Target, an archaeal dephospho-CoA kinase: MSNFLASIIIGLTGKNAAGKGTVARILSQNKFIYHSLSDSLRDELKVLGKDETRENLIDIGNKLRIEGGPSVLADKMISKLNSTGNHIVDSIRNPFEVNSLRENFPLNKFILISVDADARLRYDRLCSRGRIGDSDSWKSFVDQEKQEENNNDPNKQQLSKTMSMADYSIDNSGSLEDLESQVQKILSNL

Starting design, a 66-residue minibinder: SMSIEELFDSLLEELESAKREILAQLRAAGAAGDEAEVRRLYRELAAVNEAIISLKIARRRWRRQQ

Predicted starting complex, target first:
């Protein structure tokens, strides 16, 4: 895929607080144009005249998937992705979204990257970002992630299965320099 | 006669068939290096996908009322 029609689309998936945002920043510095499946949620809230709150984003996302199918957010992304340039599609959390992106961009090289980090480190990052309530212990964090990863509802997030579909895996348990090296190594293989 | 449920399903099948044809044409235009045709076909693909989404939503809402 070497002519100008062969743009690269990098999909990002990964565990909470693993560092997908940092990977996206590094890719953006390499001229990738950032998009998120959440953009479709924000667009729909604008159409409905609703404020962009966390609760409204969750509600509209669930409604859209129930009404339009489990890949609907990815399907809506098609109109936002120009065939030129390199693109990031962030916030992929469902296998149907991966399949939709692969099917609808046959001339692009679609690469799914999973971003993970040590569970203890991810827990520590969540603690430092916000206040954790009395029920938010290490055990509670681990149990909640296991439940979210084993969801069988096609219209909900299926993070473990989505991550297993990745073409490349990044471990963000080390330094920023290690992370940058992993991203550059992936880019050199494209 | 065709029920409303059967009509939704028939229209969706036609749109999905058109989508498969557009994807095949995209592969051919890409192999030919025809940039203008690729851009045109991606616009058509986007329109077909929007139609499919809208029709699925309409079918779901109709089913909920039954």

The binder meets the target through two helices. Helix 1 lies against the target loop at N104 and P106. Helix 2 runs from target F4 and L107, across the helical surface at D75, K76, I78 and S79, to the charged residues K63 and E67. All structures and binding outcomes here are computed, with no affinity measurement behind them. Each variant introduces mutations into the binder and is compared with the working design, the best one up to that point.

Y42→F + K56→F + I57→A, all in helix 2, is a predicted loss. Beforehand, Y42 rests on target S83 and hydrogen-bonds to target N108, K56 grazes target E67 and G68, and I57 leans on E67. The variant cannot be placed on the target with confidence, so its contacts are unknown. Removing the tyrosine hydroxyl may matter, but no single mutation can be blamed. The starting design is kept.

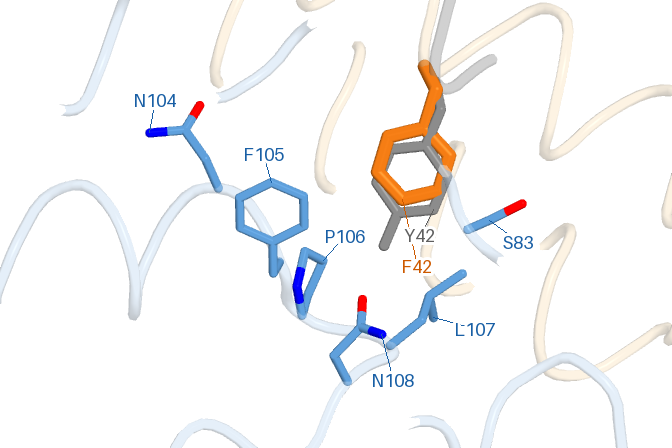
Y42→F near target S83, L107 and N108, with the old side chain in gray, the new one in orange and target residues in blue. The close-ups each come from a single predicted structure, whose polar contacts are dashed; the text follows the consensus of the predictions, so the two can differ.

V38→A + L45→M is expected to help and becomes the working design. In helix 2, the smaller A38 meets target F4 where valine met L107, while M45 keeps the contact with target N104 and adds I78. Binder N49 trades its hydrogen bond to target N104 for one to the D75 backbone. A smaller residue and a more flexible one may let the helix settle better, although their effects are not separated.

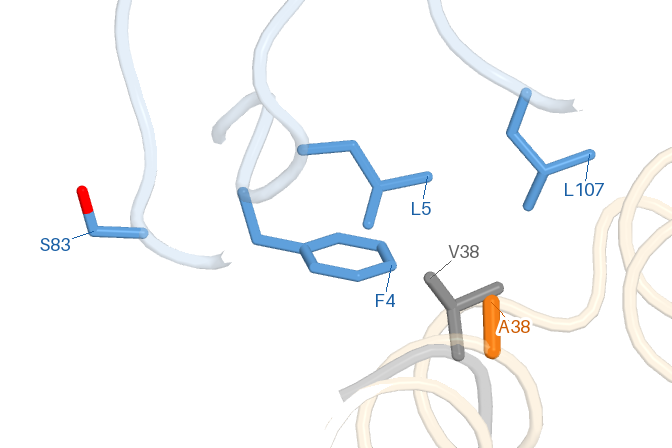
V38→A with target F4, L5, S83 and L107.

K56→G is inferior by the score and is dropped. The lysine lies against target G68, whereas glycine only brushes target E67. Glycine offers no side chain to cover this surface and tends to weaken helices, and either could account for the result.

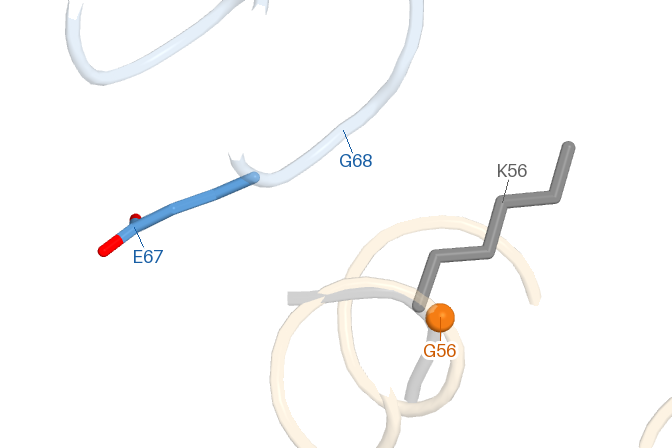
K56→G beside target E67 and G68.

R60→F, near the end of helix 2, gives a predicted gain and is carried forward. Both side chains rest against target I66 and E67, so the partners do not explain the difference. The arginine makes no salt bridge here, and a rigid, nonpolar ring may cover the same surface at less cost. The gain comes even though binder Y42 loses a hydrogen bond to the target L107 backbone.

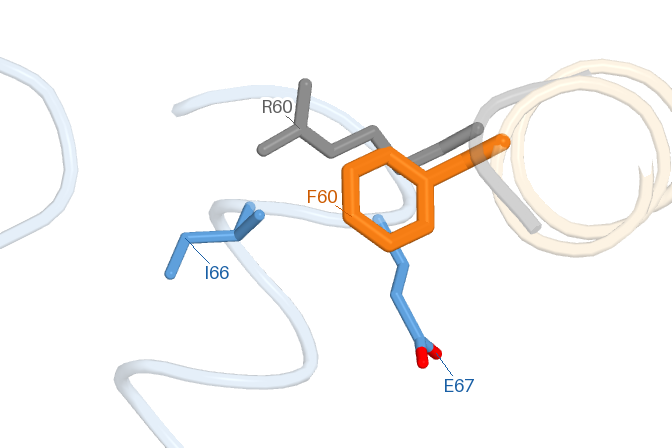
R60→F against target I66 and E67.

G30→I + R39→L + R64→E is expected to hurt. In helix 1, I30 reaches target P106 and L107, where glycine made little contact. Position 39 stays marginal, and position 64 exchanges a salt bridge with target E67 for one with target K63. The binder also moves, giving up the contacts of its R27, Y42 and A46 with target P106, N108 and S79, respectively. The new interactions apparently do not compensate, and the set is discarded.

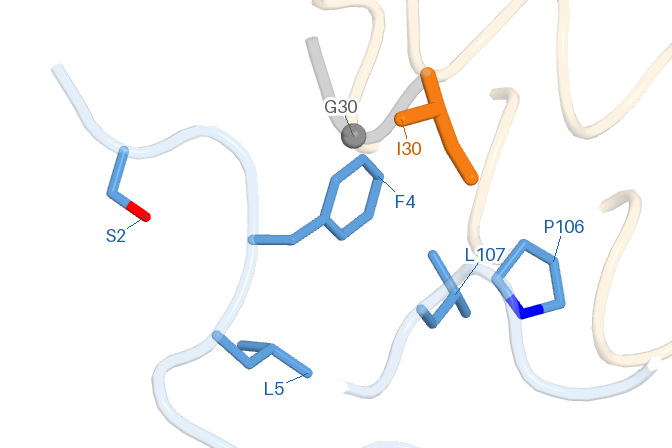
G30→I near target F4, L5, P106 and L107.

A predicted loss follows from E50→Q, which is not retained. This helix 2 glutamate only skims target S79, and glutamine has no lasting partner. So small a local change explains little. The cost may be indirect, since binder N49 loses its hydrogen bond to the target D75 backbone and binder R64 its salt bridge with target E67.

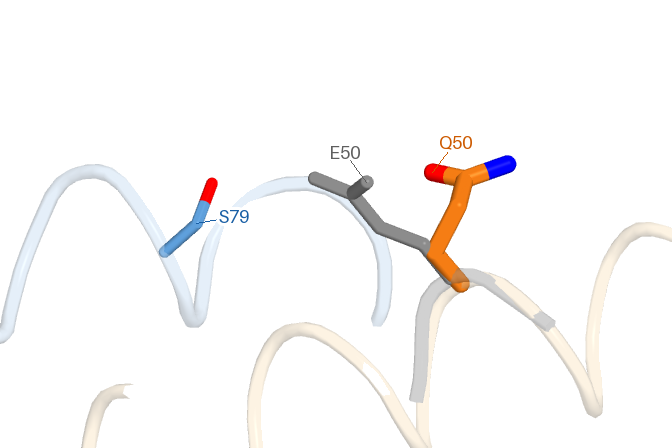
E50→Q next to target S79.

Y42→V is inferior by the score, leaving the working design unchanged. Tyrosine lies against target L107 and hydrogen-bonds to target N108, while valine keeps no consistent contact. The short, branched side chain probably cannot span the distance from helix 2 to this loop, and it has no hydroxyl to offer.

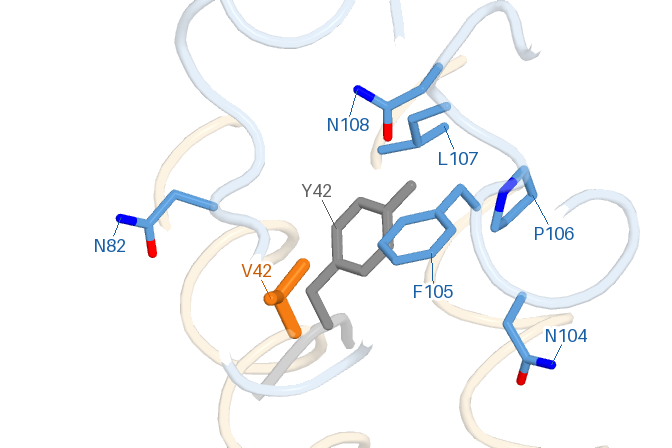
Y42→V facing the target loop from N104 to N108.

I57→D makes no clear difference to predicted binding, and isoleucine stays. Contact with target E67 gives way to a salt bridge with target K76. Binder Y42 gains interactions with the target loop, but binder L23, F60 and R61 lose theirs with target P106, I66 and E67, respectively. These changes seem to cancel.

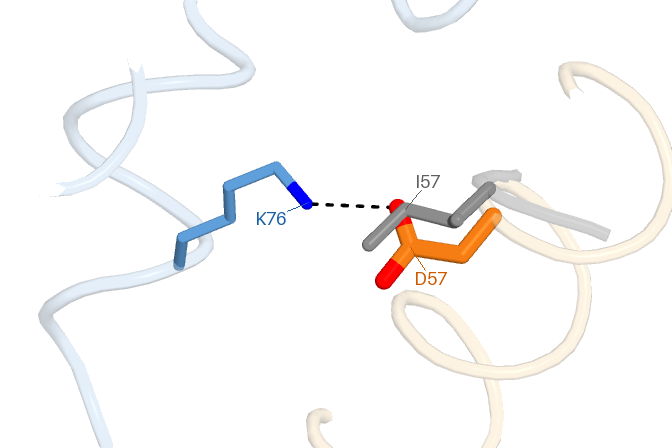
I57→D near target K76, with the old binder laid onto the new pose.

L23→V, in helix 1, is expected to hurt and is set aside. Leucine touches both target N104 and P106, but valine reaches only P106. The extra length of leucine probably helps fill the space against this loop. The distant salt bridge between binder R64 and target E67 also disappears.

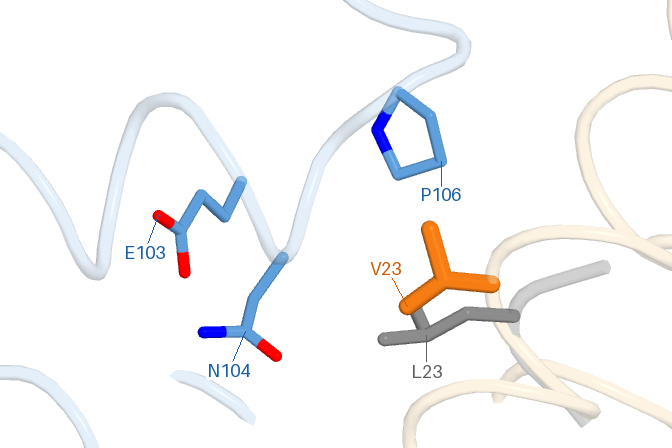
L23→V with target E103, N104 and P106.

I53→E produces a large predicted loss and is rejected. In the middle of helix 2, isoleucine lies across target D75 and K76. Glutamate keeps contact with K76 and forms a salt bridge to it, but leaves D75. The binder shifts, separating its R27, Y42 and A46 from target P106, N108 and S79. A likely reading is that this spot suits nonpolar contact, and that a carboxylate close to D75 costs more than the salt bridge returns.

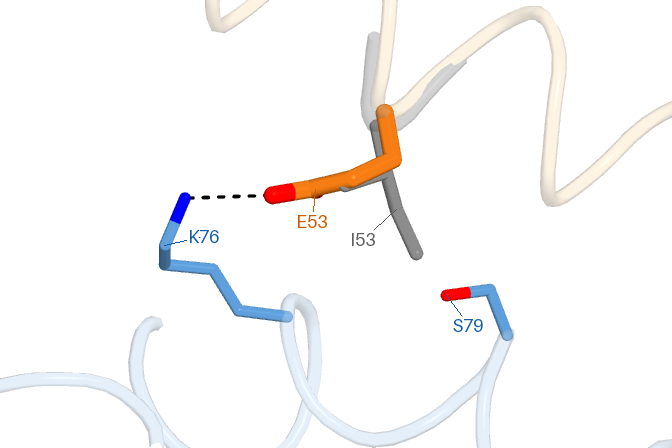
I53→E near target K76 and S79, with the old binder laid onto the new pose.

M45→N is superior by the score and enters the working design. By this stage methionine makes only glancing contact with target I78 and N104, whereas asparagine hydrogen-bonds to N104. Nearby, binder Y42 gains contact with target L5 and a backbone hydrogen bond to target N82. A compact amide seems a better match for the target's own amide than a loosely seated nonpolar chain.

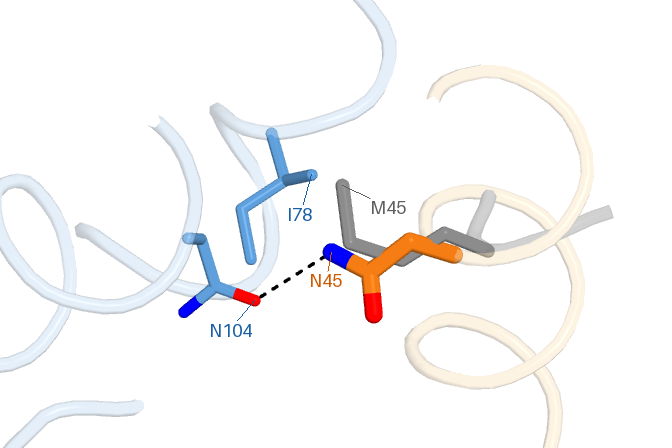
M45→N beside target I78 and N104.

With R27→Y the prediction is essentially unchanged, and arginine is kept. Either side chain extends from helix 1 to rest on target P106. Aromatic rings often stack well on proline, but no advantage appears here, perhaps because binder L26 loses contact with target L107.

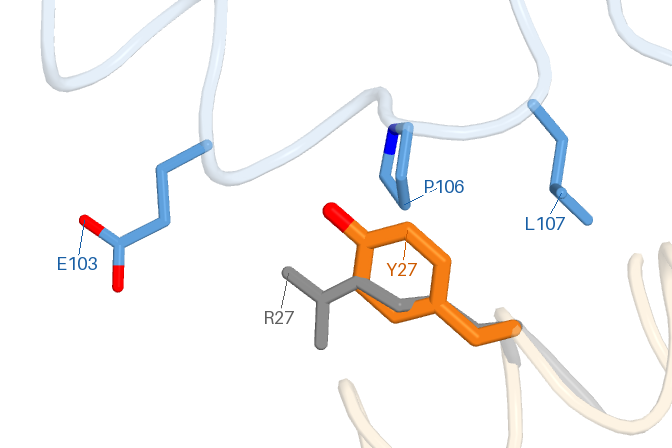
R27→Y near target E103, P106 and L107.

A28→S + N45→L + F60→R is expected to hurt severely and is not adopted. Position 28 has no regular target partner with either residue. L45 only grazes target N104, without the hydrogen bond, while R60 meets target I66 and E67 as phenylalanine did. Binder Y42 also loses its links to target L5 and N82. Restoring the starting residues at 45 and 60 undoes two favorable mutations, which plausibly explains the loss, although their shares are unknown.

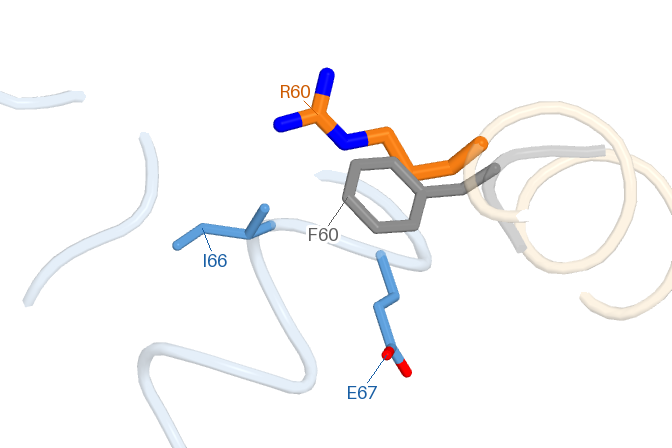
F60→R against target I66 and E67.

E50→I is about neutral by the score, so glutamate remains. In this working design E50 hydrogen-bonds to target S79, and isoleucine finds no stable contact. New contacts of binder R39 and Y42 with target F4, and of binder I53 with target V72, may offset that. The charge at 50 thus appears dispensable here, despite the earlier result with glutamine.

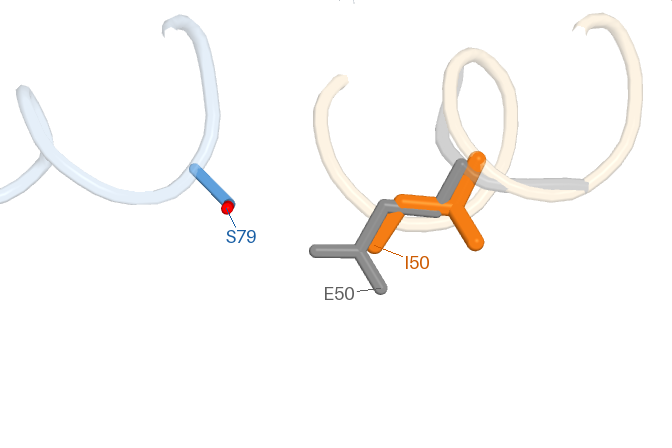
E50→I next to target S79.

S17→A + A46→M + N49→H yields a predicted gain and becomes the working design. Position 17, in helix 1, stays away from the target. Where A46 touched target S79, M46 reaches into a patch formed by target I78, N82, N104 and F105. H49 keeps contact with target I78, gives up the hydrogen bond that N49 made to target N104, and both rests on target D75 and bonds to its backbone. The binder repositions, with its Y42 now against target N82 and its R27 off target P106. Fuller packing along helix 2 is a plausible cause, but no mutation is tested alone.

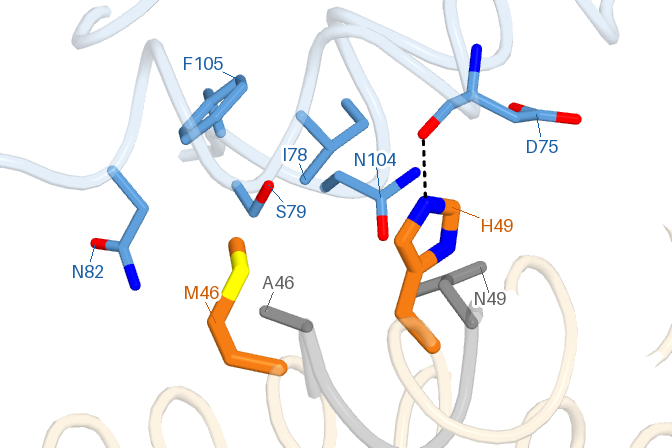
A46→M and N49→H with target D75, I78, S79, N82, N104 and F105.

E35→F + R61→I is far inferior by the score and is discarded. Position 35 leaves target F4 for target M1 and L107. At the other end of helix 2, R61 now forms a salt bridge with target E44 and lies against target V47, whereas isoleucine only brushes V47. Binder K56 also loses its hold on target G68, and binder I53 on target K76. The missing salt bridge may loosen this end, though F35 could contribute too.

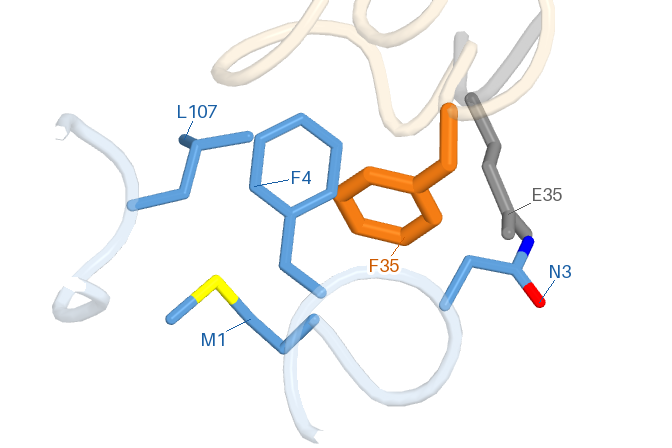
E35→F near target M1, N3, F4 and L107.

The best design overall carries S17→A + V38→A + L45→N + A46→M + N49→H + R60→F. It is a large predicted gain over the start, and its interface is modelled with confidence.

Final design: SMSIEELFDSLLEELEAAKREILAQLRAAGAAGDEAEARRLYRENMAVHEAIISLKIARFRWRRQQ

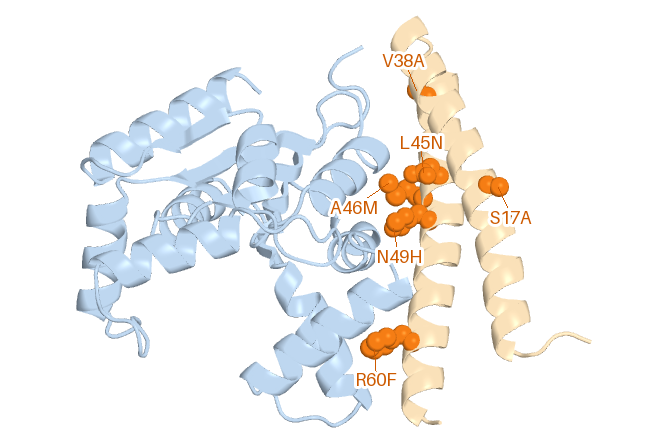
The whole final complex, with the target in pale blue, the binder in pale orange and side chains that differ from the start as orange spheres.

The predictions favor a binder whose helix 2 carries most of the interface, supported by leucine at 23 in helix 1, next to target E103 and N104. Single mutations support tyrosine at 42 to reach the target loop, asparagine at 45 to hydrogen-bond with target N104, and nonpolar isoleucine at 53 across target D75 and K76. They also support lysine at 56 against target G68 and phenylalanine at 60, which in the final model lies among target I60, K63, L64 and E67. Alanine at 38, methionine at 46 and histidine at 49 are favored only as members of combinations, and the case for glutamate at 35 and arginine at 61 likewise rests on a joint change.

The predictions disfavor shortening the side chains at 23, 42 and 56, placing glutamine at 50 and, most strongly among single mutations, putting glutamate at 53. Tyrosine at 27, isoleucine at 50 and aspartate at 57 are tolerated without benefit. On this surface, a new salt bridge is not enough to improve predicted binding when it comes at the expense of existing packing.